# Interface mutations in a nanobody designed against a VbhA domain protein

The starting design was a 124-residue nanobody modelled against a largely helical face of an antitoxin VbhA domain-containing protein from Rhizobiaceae. All structures and effects on binding described here were computed by structure prediction, and none was measured in the laboratory.

Target sequence: MSWKSKVIGCFGNVDSSSRTLDEGNARDLILEAKIAGASFEELEREMVWNLYRKGATREQMDKQIDHARRLWSPS

Starting nanobody: QVQLVESGGGLVQPGGSLRLSCVASGFSVSTDDSYYMGWFRQAPGKEREGLSLITVLGGGGTSYSDSVKGRFTISRDNAKNTVYLQMNSLKPEDTAVYYCVAILYYRGRYYLYWGQGTQVTVSS

Modelled complex:
């Protein structure tokens, strides 16, 4: 399955919580995307789209994508 | 000052086509920034619906909602700072006010900007 189909479940849930996504699931998704040859820009685009279409606030978008950015490049 | 100006709305028969345009101005971006433009719509009494998004900077692509995929096409002309929404096979349920949106990631934050909207009416 494409990692893209999992993005909304891992990062796009704006209706039930503003909490940071489960770190284990986020790390697994990021590893899957990297193995598929995706760039962070591809992940960011998918996150922006899913958050945007779900009506995310600016703050929710900042939080979720910044968290993914940190996980993508931990050093 | 960021400004988004939509045009191209109007009255069209079912099955017809329209092309919306959105001209953006006042943007200042760098190669380290992310910049997207897209389209929303809202019909009376309904929630806003995100339709499409395109990456303006970088090598990204496009995204579409299932409700318009295959019928609507987003495109850009960077020389004119313009994004288009080609709408084909229009249906009465496509009747709505259509809004252009810009999303910038700048200095660690996302900024969202909206146009004033353009009316699209699909009716016999």
């Amino acid at each position: 399955m494409s990692w893209k189909s999992k993005v909304i479940g891992c990062f796009g849930n704006v209706d039930s919580s503003s909490r940071t996504l489960d770190e284990g699931n986020a790390r697994d998704l990021i590893l899957e995307a990297k193995i598929a040859g995706a760039s962070f820009e591809e992940l960011e685009r998918e996150m922006v789209w899913n958050l945007y279409r779900k009506g995310a606030t600016r703050e929710q978008m900042d939080k979720q994508i910044d968290h993914a950015r940190r996980l993508w490049s931990p050093s | 000052q960021v400004q988004l100006v939509e045009s191209g709305g109007g009255l069209v028969q079912p099955g017809g086509s329209l092309r919306l345009s959105c001209v953006a101005s006042g943007f200042s971006v760098s190669t380290d920034d992310s910049y997207y433009m897209g389209w929303f719509r809202q019909a009376p009494g309904k929630e806003r619906e995100g339709l499409s998004l395109i990456t303006v900077l970088g090598g990204g692509g496009t995204s579409y909602s299932d409700s318009v995929k295959g019928r609507f096409t987003i495109s850009r002309d960077n020389a004119k700072n313009t994004v288009y929404l080609q709408m084909n096979s229009l249906k009465p349920e496509d009747t709505a006010v259509y809004y252009c949106v810009a999303i910038l990631y700048y200095r660690g934050r996302y900024y969202l900007y909206w146009g004033q909207g353009t009316q699209v009416t699909v009716s016999s």

Residues were numbered sequentially along each chain, not by an antibody scheme. Nanobody residues Phe40 (framework), Leu53 (CDR2), Val101 and Ile103 (both CDR3) gathered around target Tyr52, while framework Ser63 and Ser65 lay against target Trp49. CDR1 met target Glu44, Arg45 and Val48, and CDR3 extended to the helical stretch from target Arg58 to Arg69. Each mutant was compared with the parent sequence, meaning the best design up to that point. All mutations were in the nanobody.

## CDR3 and the surface between target Glu44 and Arg69

In Val29Ser/Thr55Ser/Tyr105Trp, the replaced Tyr105 had rested against target Arg69, Thr55 had grazed target Arg45, and Val29 had made no consistent contact. The combination was predicted to weaken binding. No reliable binding mode emerged, and the loss could not be assigned to any one mutation.

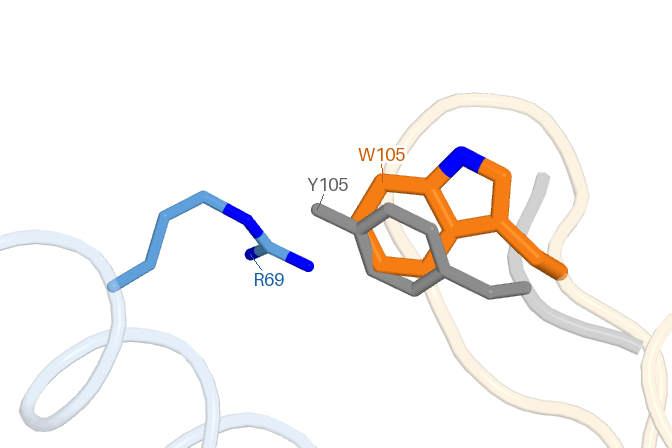
Tyr105Trp beside target Arg69, with the old side chain in gray, the new one in orange and the target in blue. Here and below, any dashes link polar atoms that lie close in one sampled model; only those that persist from model to model count as bonds in the text.

Tyr105Lys alone replaced the ring lying on target Arg69 with a flexible, positive side chain. It was predicted to be neutral and was not retained. Lys105 formed a salt bridge with target Glu44 but sat near the like-charged Arg69. Meanwhile, nanobody Ser34 lost its hydrogen bond to Glu44, and Leu53 and Tyr110 lost some packing, so gains and losses may have cancelled.

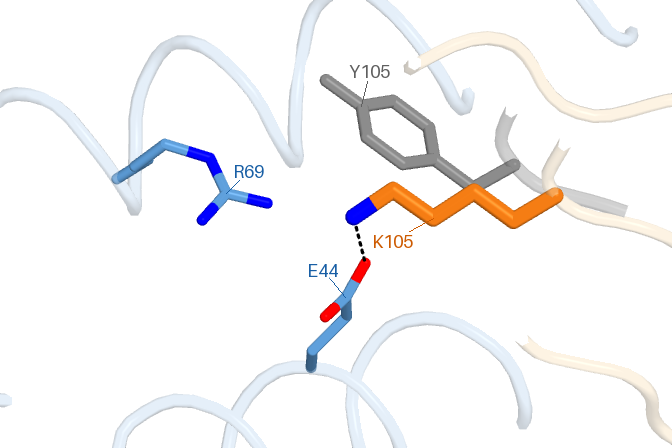
Tyr105Lys with target Glu44 and Arg69.

Tyr110Arg altered a residue that lay against target Val48, Met61, Asp62 and Ile65, hydrogen-bonded to Glu44 and made a backbone hydrogen bond with Asp62. This mutation was predicted to be strongly deleterious, and the nanobody could not be placed with confidence. Although arginine can pair with acidic residues, it probably could not replace an aromatic ring on this partly hydrophobic patch.

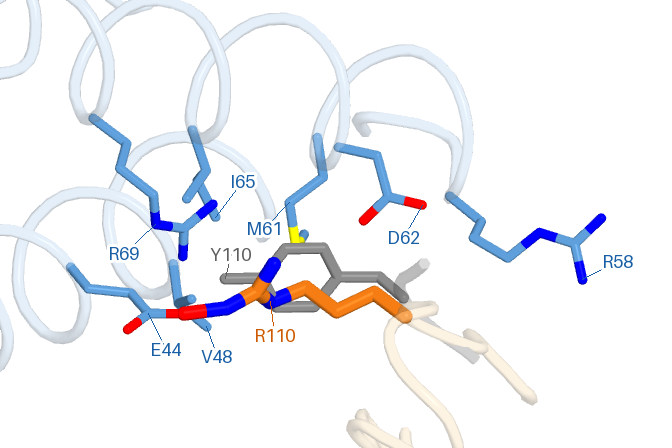
Tyr110Arg among target Glu44, Val48, Met61, Asp62 and Ile65.

Tyr36Trp/Gly61Leu/Tyr110Val changed the same tyrosine along with Tyr36, which had covered target Arg45 and Val48, and Gly61, which had only just reached Arg45. Severe destabilization of the complex was predicted, with no dependable pose. Valine lacks the reach and hydroxyl of Tyr110, a plausible cause, although the other mutations may have contributed.

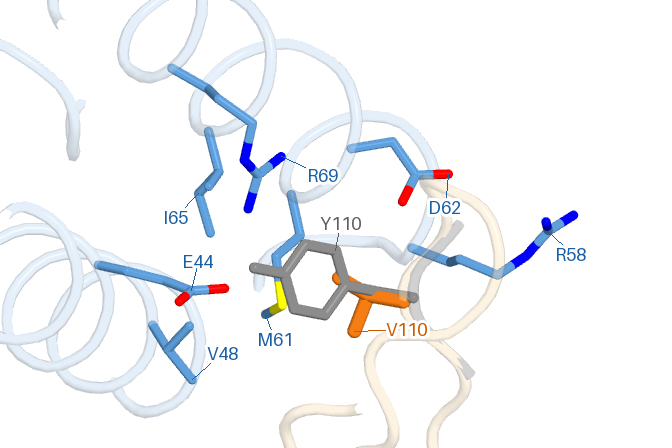
Tyr110Val laid onto the earlier design's pose, with target Glu44, Val48, Met61, Asp62 and Ile65.

## The patch around target Tyr52 and the charged rim

Leu53Tyr put a larger, hydroxyl-bearing ring where CDR2 had touched target Val48, Trp49 and Tyr52. Binding was predicted to weaken greatly. The new contacts could not be established, but a rigid ring may have fitted poorly into the space that leucine filled.

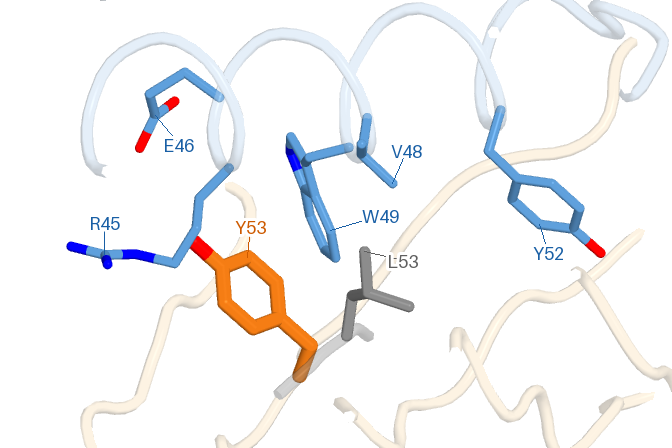
Leu53Tyr near target Arg45, Glu46, Val48, Trp49 and Tyr52.

In CDR1, Ser34His replaced a serine hydrogen-bonded to target Glu44. The change was predicted to be harmless but offered no gain, so the parent sequence kept serine. His34 leaned on target Glu41 instead, while nanobody Tyr105 lost its packing against target Arg69. The serine's hydrogen bond therefore appeared dispensable.

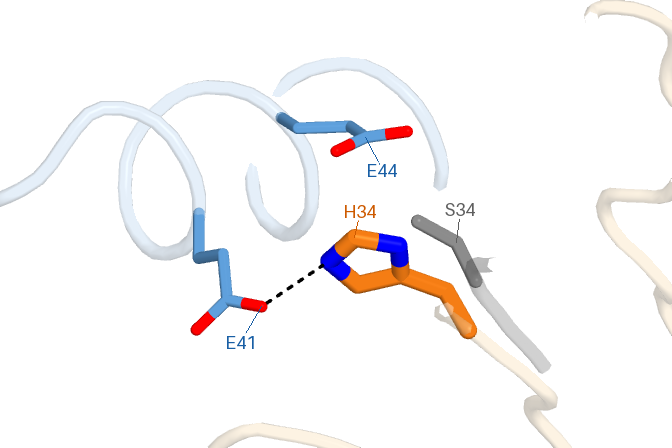
Ser34His with target Glu41 and Glu44.

Arg109Glu reversed the charge of a CDR3 residue that had sat close to target Arg58. The reversal was predicted to be harmful and left the pose uncertain. The original contact did not explain this, since a repulsion should have been relieved. Glutamate may instead have been repelled by target Asp62 and Asp66, further along the same helix.

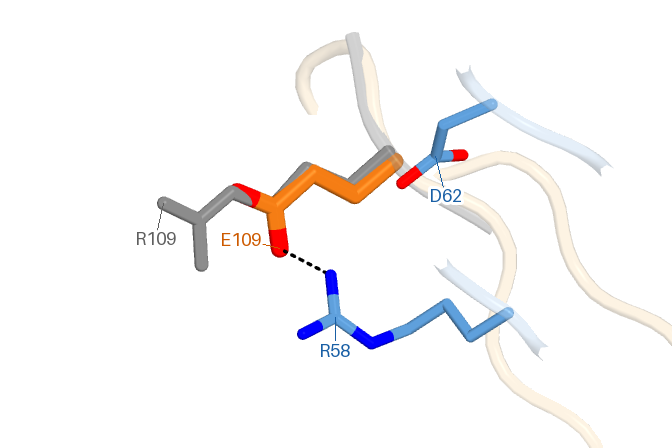
Arg109Glu beside target Arg58 and Asp62.

Leu53Phe presented a purely hydrophobic ring to the leucine's partners, target Val48, Trp49 and Tyr52. It was predicted to destabilize the complex, though less severely than tyrosine. No trustworthy pose was obtained, but the comparison suggested that ring shape carried one cost and the hydroxyl another.

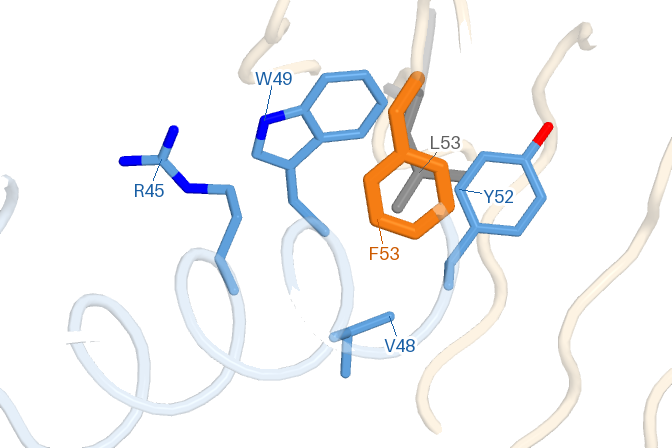
Leu53Phe with target Arg45, Val48, Trp49 and Tyr52.

Leu53Asn/Val101Ser/Arg109Trp made two hydrophobic neighbours of target Tyr52 polar and placed a bulky ring at the position near target Arg58. The mutant was predicted to be highly deleterious and had no well-defined placement. Loss of hydrophobic cover around Tyr52 was a possible reason, but the three effects could not be separated.

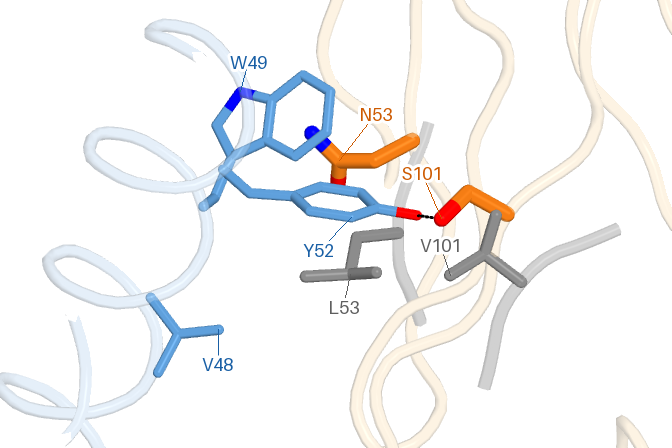
Leu53Asn/Val101Ser with target Val48, Trp49 and Tyr52.

Leu53His introduced a smaller, polar ring at the site contacting target Val48, Trp49 and Tyr52. A marked weakening of binding was predicted, again without a reliable pose. Taken together, the variants at this position suggested that it needed both the shape and the nonpolar character of leucine.

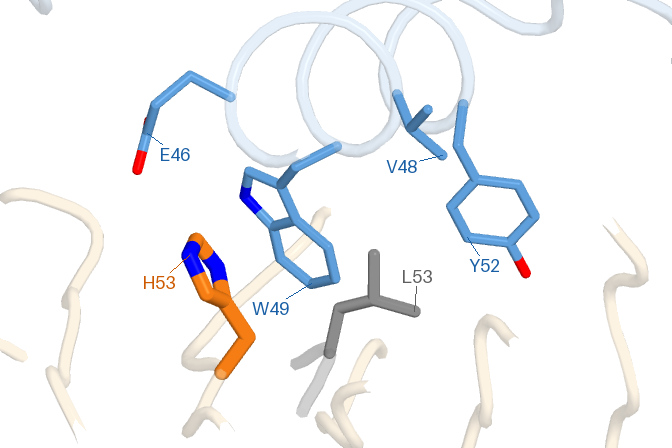
Leu53His near target Glu46, Val48, Trp49 and Tyr52.

Val101Thr exchanged a methyl group for a hydroxyl on a CDR3 side chain that had touched target Tyr52. It was predicted to be beneficial, and this mutant became the parent sequence. Thr101 still packed against Tyr52 and now also hydrogen-bonded to it, while nanobody Leu112 gained contact with target Arg58. Threonine probably helped by adding a polar interaction while preserving valine's branched shape.

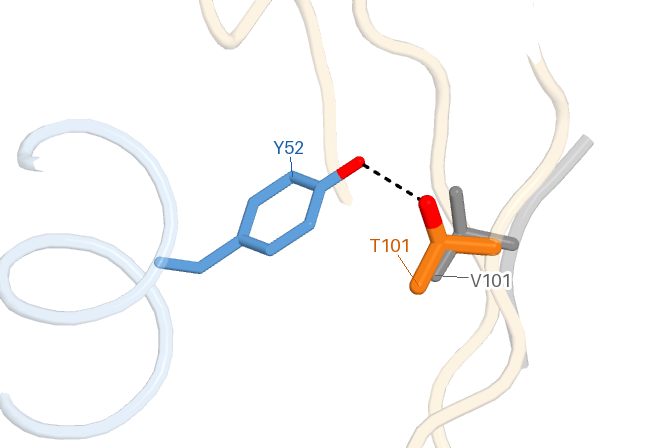
Val101Thr beside target Tyr52.

## Around target Glu44, Arg45 and Val48

Tyr36Ala/Gly61Trp/Tyr105Glu removed the ring lying on target Arg45 and Val48, enlarged the glycine bordering Arg45, and replaced a tyrosine that now hydrogen-bonded to target Arg69. Together these mutations were predicted to be very harmful, and the binding mode was unresolved. Lost Tyr36 packing, crowding by tryptophan, or repulsion between Glu105 and target Glu44 could each have played a part.

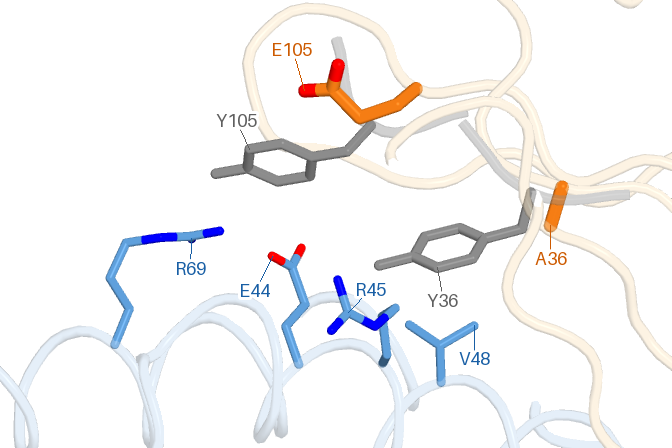
Tyr36Ala/Tyr105Glu with target Glu44, Arg45, Val48 and Arg69.

Ile103Gln affected a CDR3 residue that contacted target Val48 and Tyr52 in the parent sequence. The prediction was for a greatly destabilized complex. No confident placement was available, but burying an amide against these largely nonpolar side chains would probably have been costly.

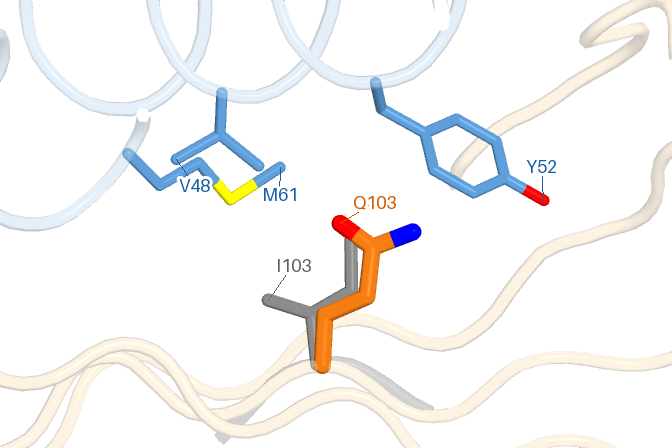
Ile103Gln laid onto the earlier design's pose, with target Val48, Tyr52 and Met61.

Gly61Tyr added an aromatic side chain where CDR2 had only brushed target Arg45. It was predicted to strengthen binding and joined Thr101 in the parent sequence. Tyr61 packed against Arg45, probably supplying contact surface that glycine could not. Leucine and tryptophan had appeared here only alongside other mutations, so their own suitability remained unknown.

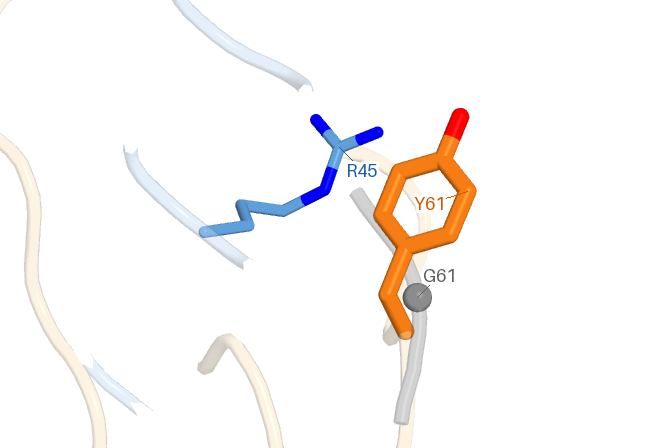
Gly61Tyr beside target Arg45.

Tyr105Lys was then made in this background, where the tyrosine both lay against and hydrogen-bonded to target Arg69. Its predicted effect was neutral, and the parent sequence was unchanged. Lysine again formed a salt bridge with target Glu44. This was apparently offset by its nearness to Arg69, the lost tyrosine contacts and the loss of nanobody Tyr110 packing against target Asp62.

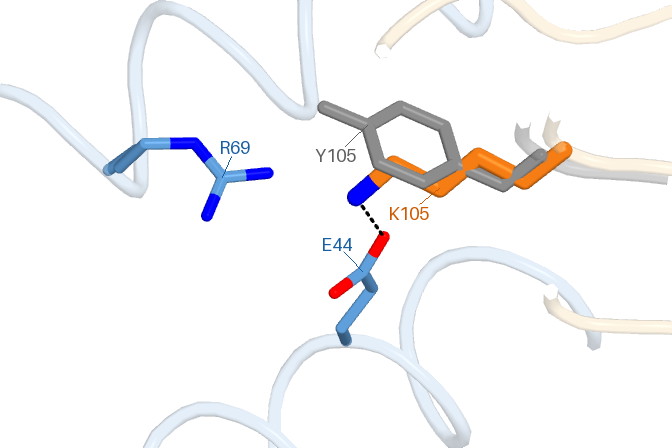
Tyr105Lys shown with target Glu44 and Arg69.

Asp32Leu/Val56Met/Tyr105Lys combined the same replacement at the Arg69 contact with mutations at CDR1 and CDR2 positions that had no persistent contact with the target. The set was predicted to stabilize the complex, and all three were retained. Lys105 paired with target Glu44 and remained near Arg69. Nanobody Tyr111 gained packing against target Arg58, while Tyr110 again lost its packing against target Asp62. Because Tyr105Lys alone had been neutral, the gain presumably required Leu32, Met56 or both. Neither touched the target consistently, so the contacts did not explain their role.

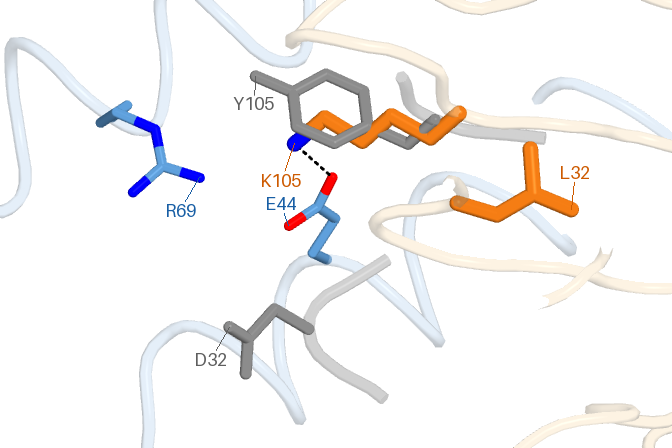
Asp32Leu/Tyr105Lys with target Glu44 and Arg69.

## The interface as a whole

The best design carried Asp32Leu/Val56Met/Gly61Tyr/Val101Thr/Tyr105Lys. It was predicted to bind far better than the starting design, and its interface was modelled with confidence.

Final nanobody: QVQLVESGGGLVQPGGSLRLSCVASGFSVSTLDSYYMGWFRQAPGKEREGLSLITMLGGGYTSYSDSVKGRFTISRDNAKNTVYLQMNSLKPEDTAVYYCTAILKYRGRYYLYWGQGTQVTVSS

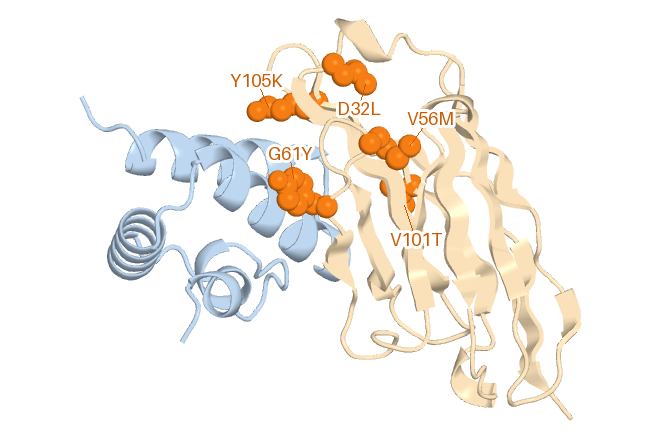
The whole final complex, with the target in pale blue, the nanobody in pale orange and side chains that differ from the start as orange spheres.

The predictions favored a closely fitted, mostly hydrophobic core over target Val48, Trp49 and Tyr52. In the nanobody this meant leucine at 53, isoleucine at 103 and threonine at 101, whose hydroxyl found a partner without sacrificing packing. They also favored tyrosine at 110, linking target Glu44 and Val48 to Met61 and Ile65, and tyrosine at 61, which joined Tyr36 against target Arg45.

At the rim, arginine was preferred to glutamate at nanobody position 109, and it formed a salt bridge with target Asp66 in the final model. Position 34 accepted serine or histidine, and position 105 tyrosine or lysine. The predictions argued against rings or polar side chains at 53, an amide at 103, a negative charge at 109 and loss of the tyrosine at 110.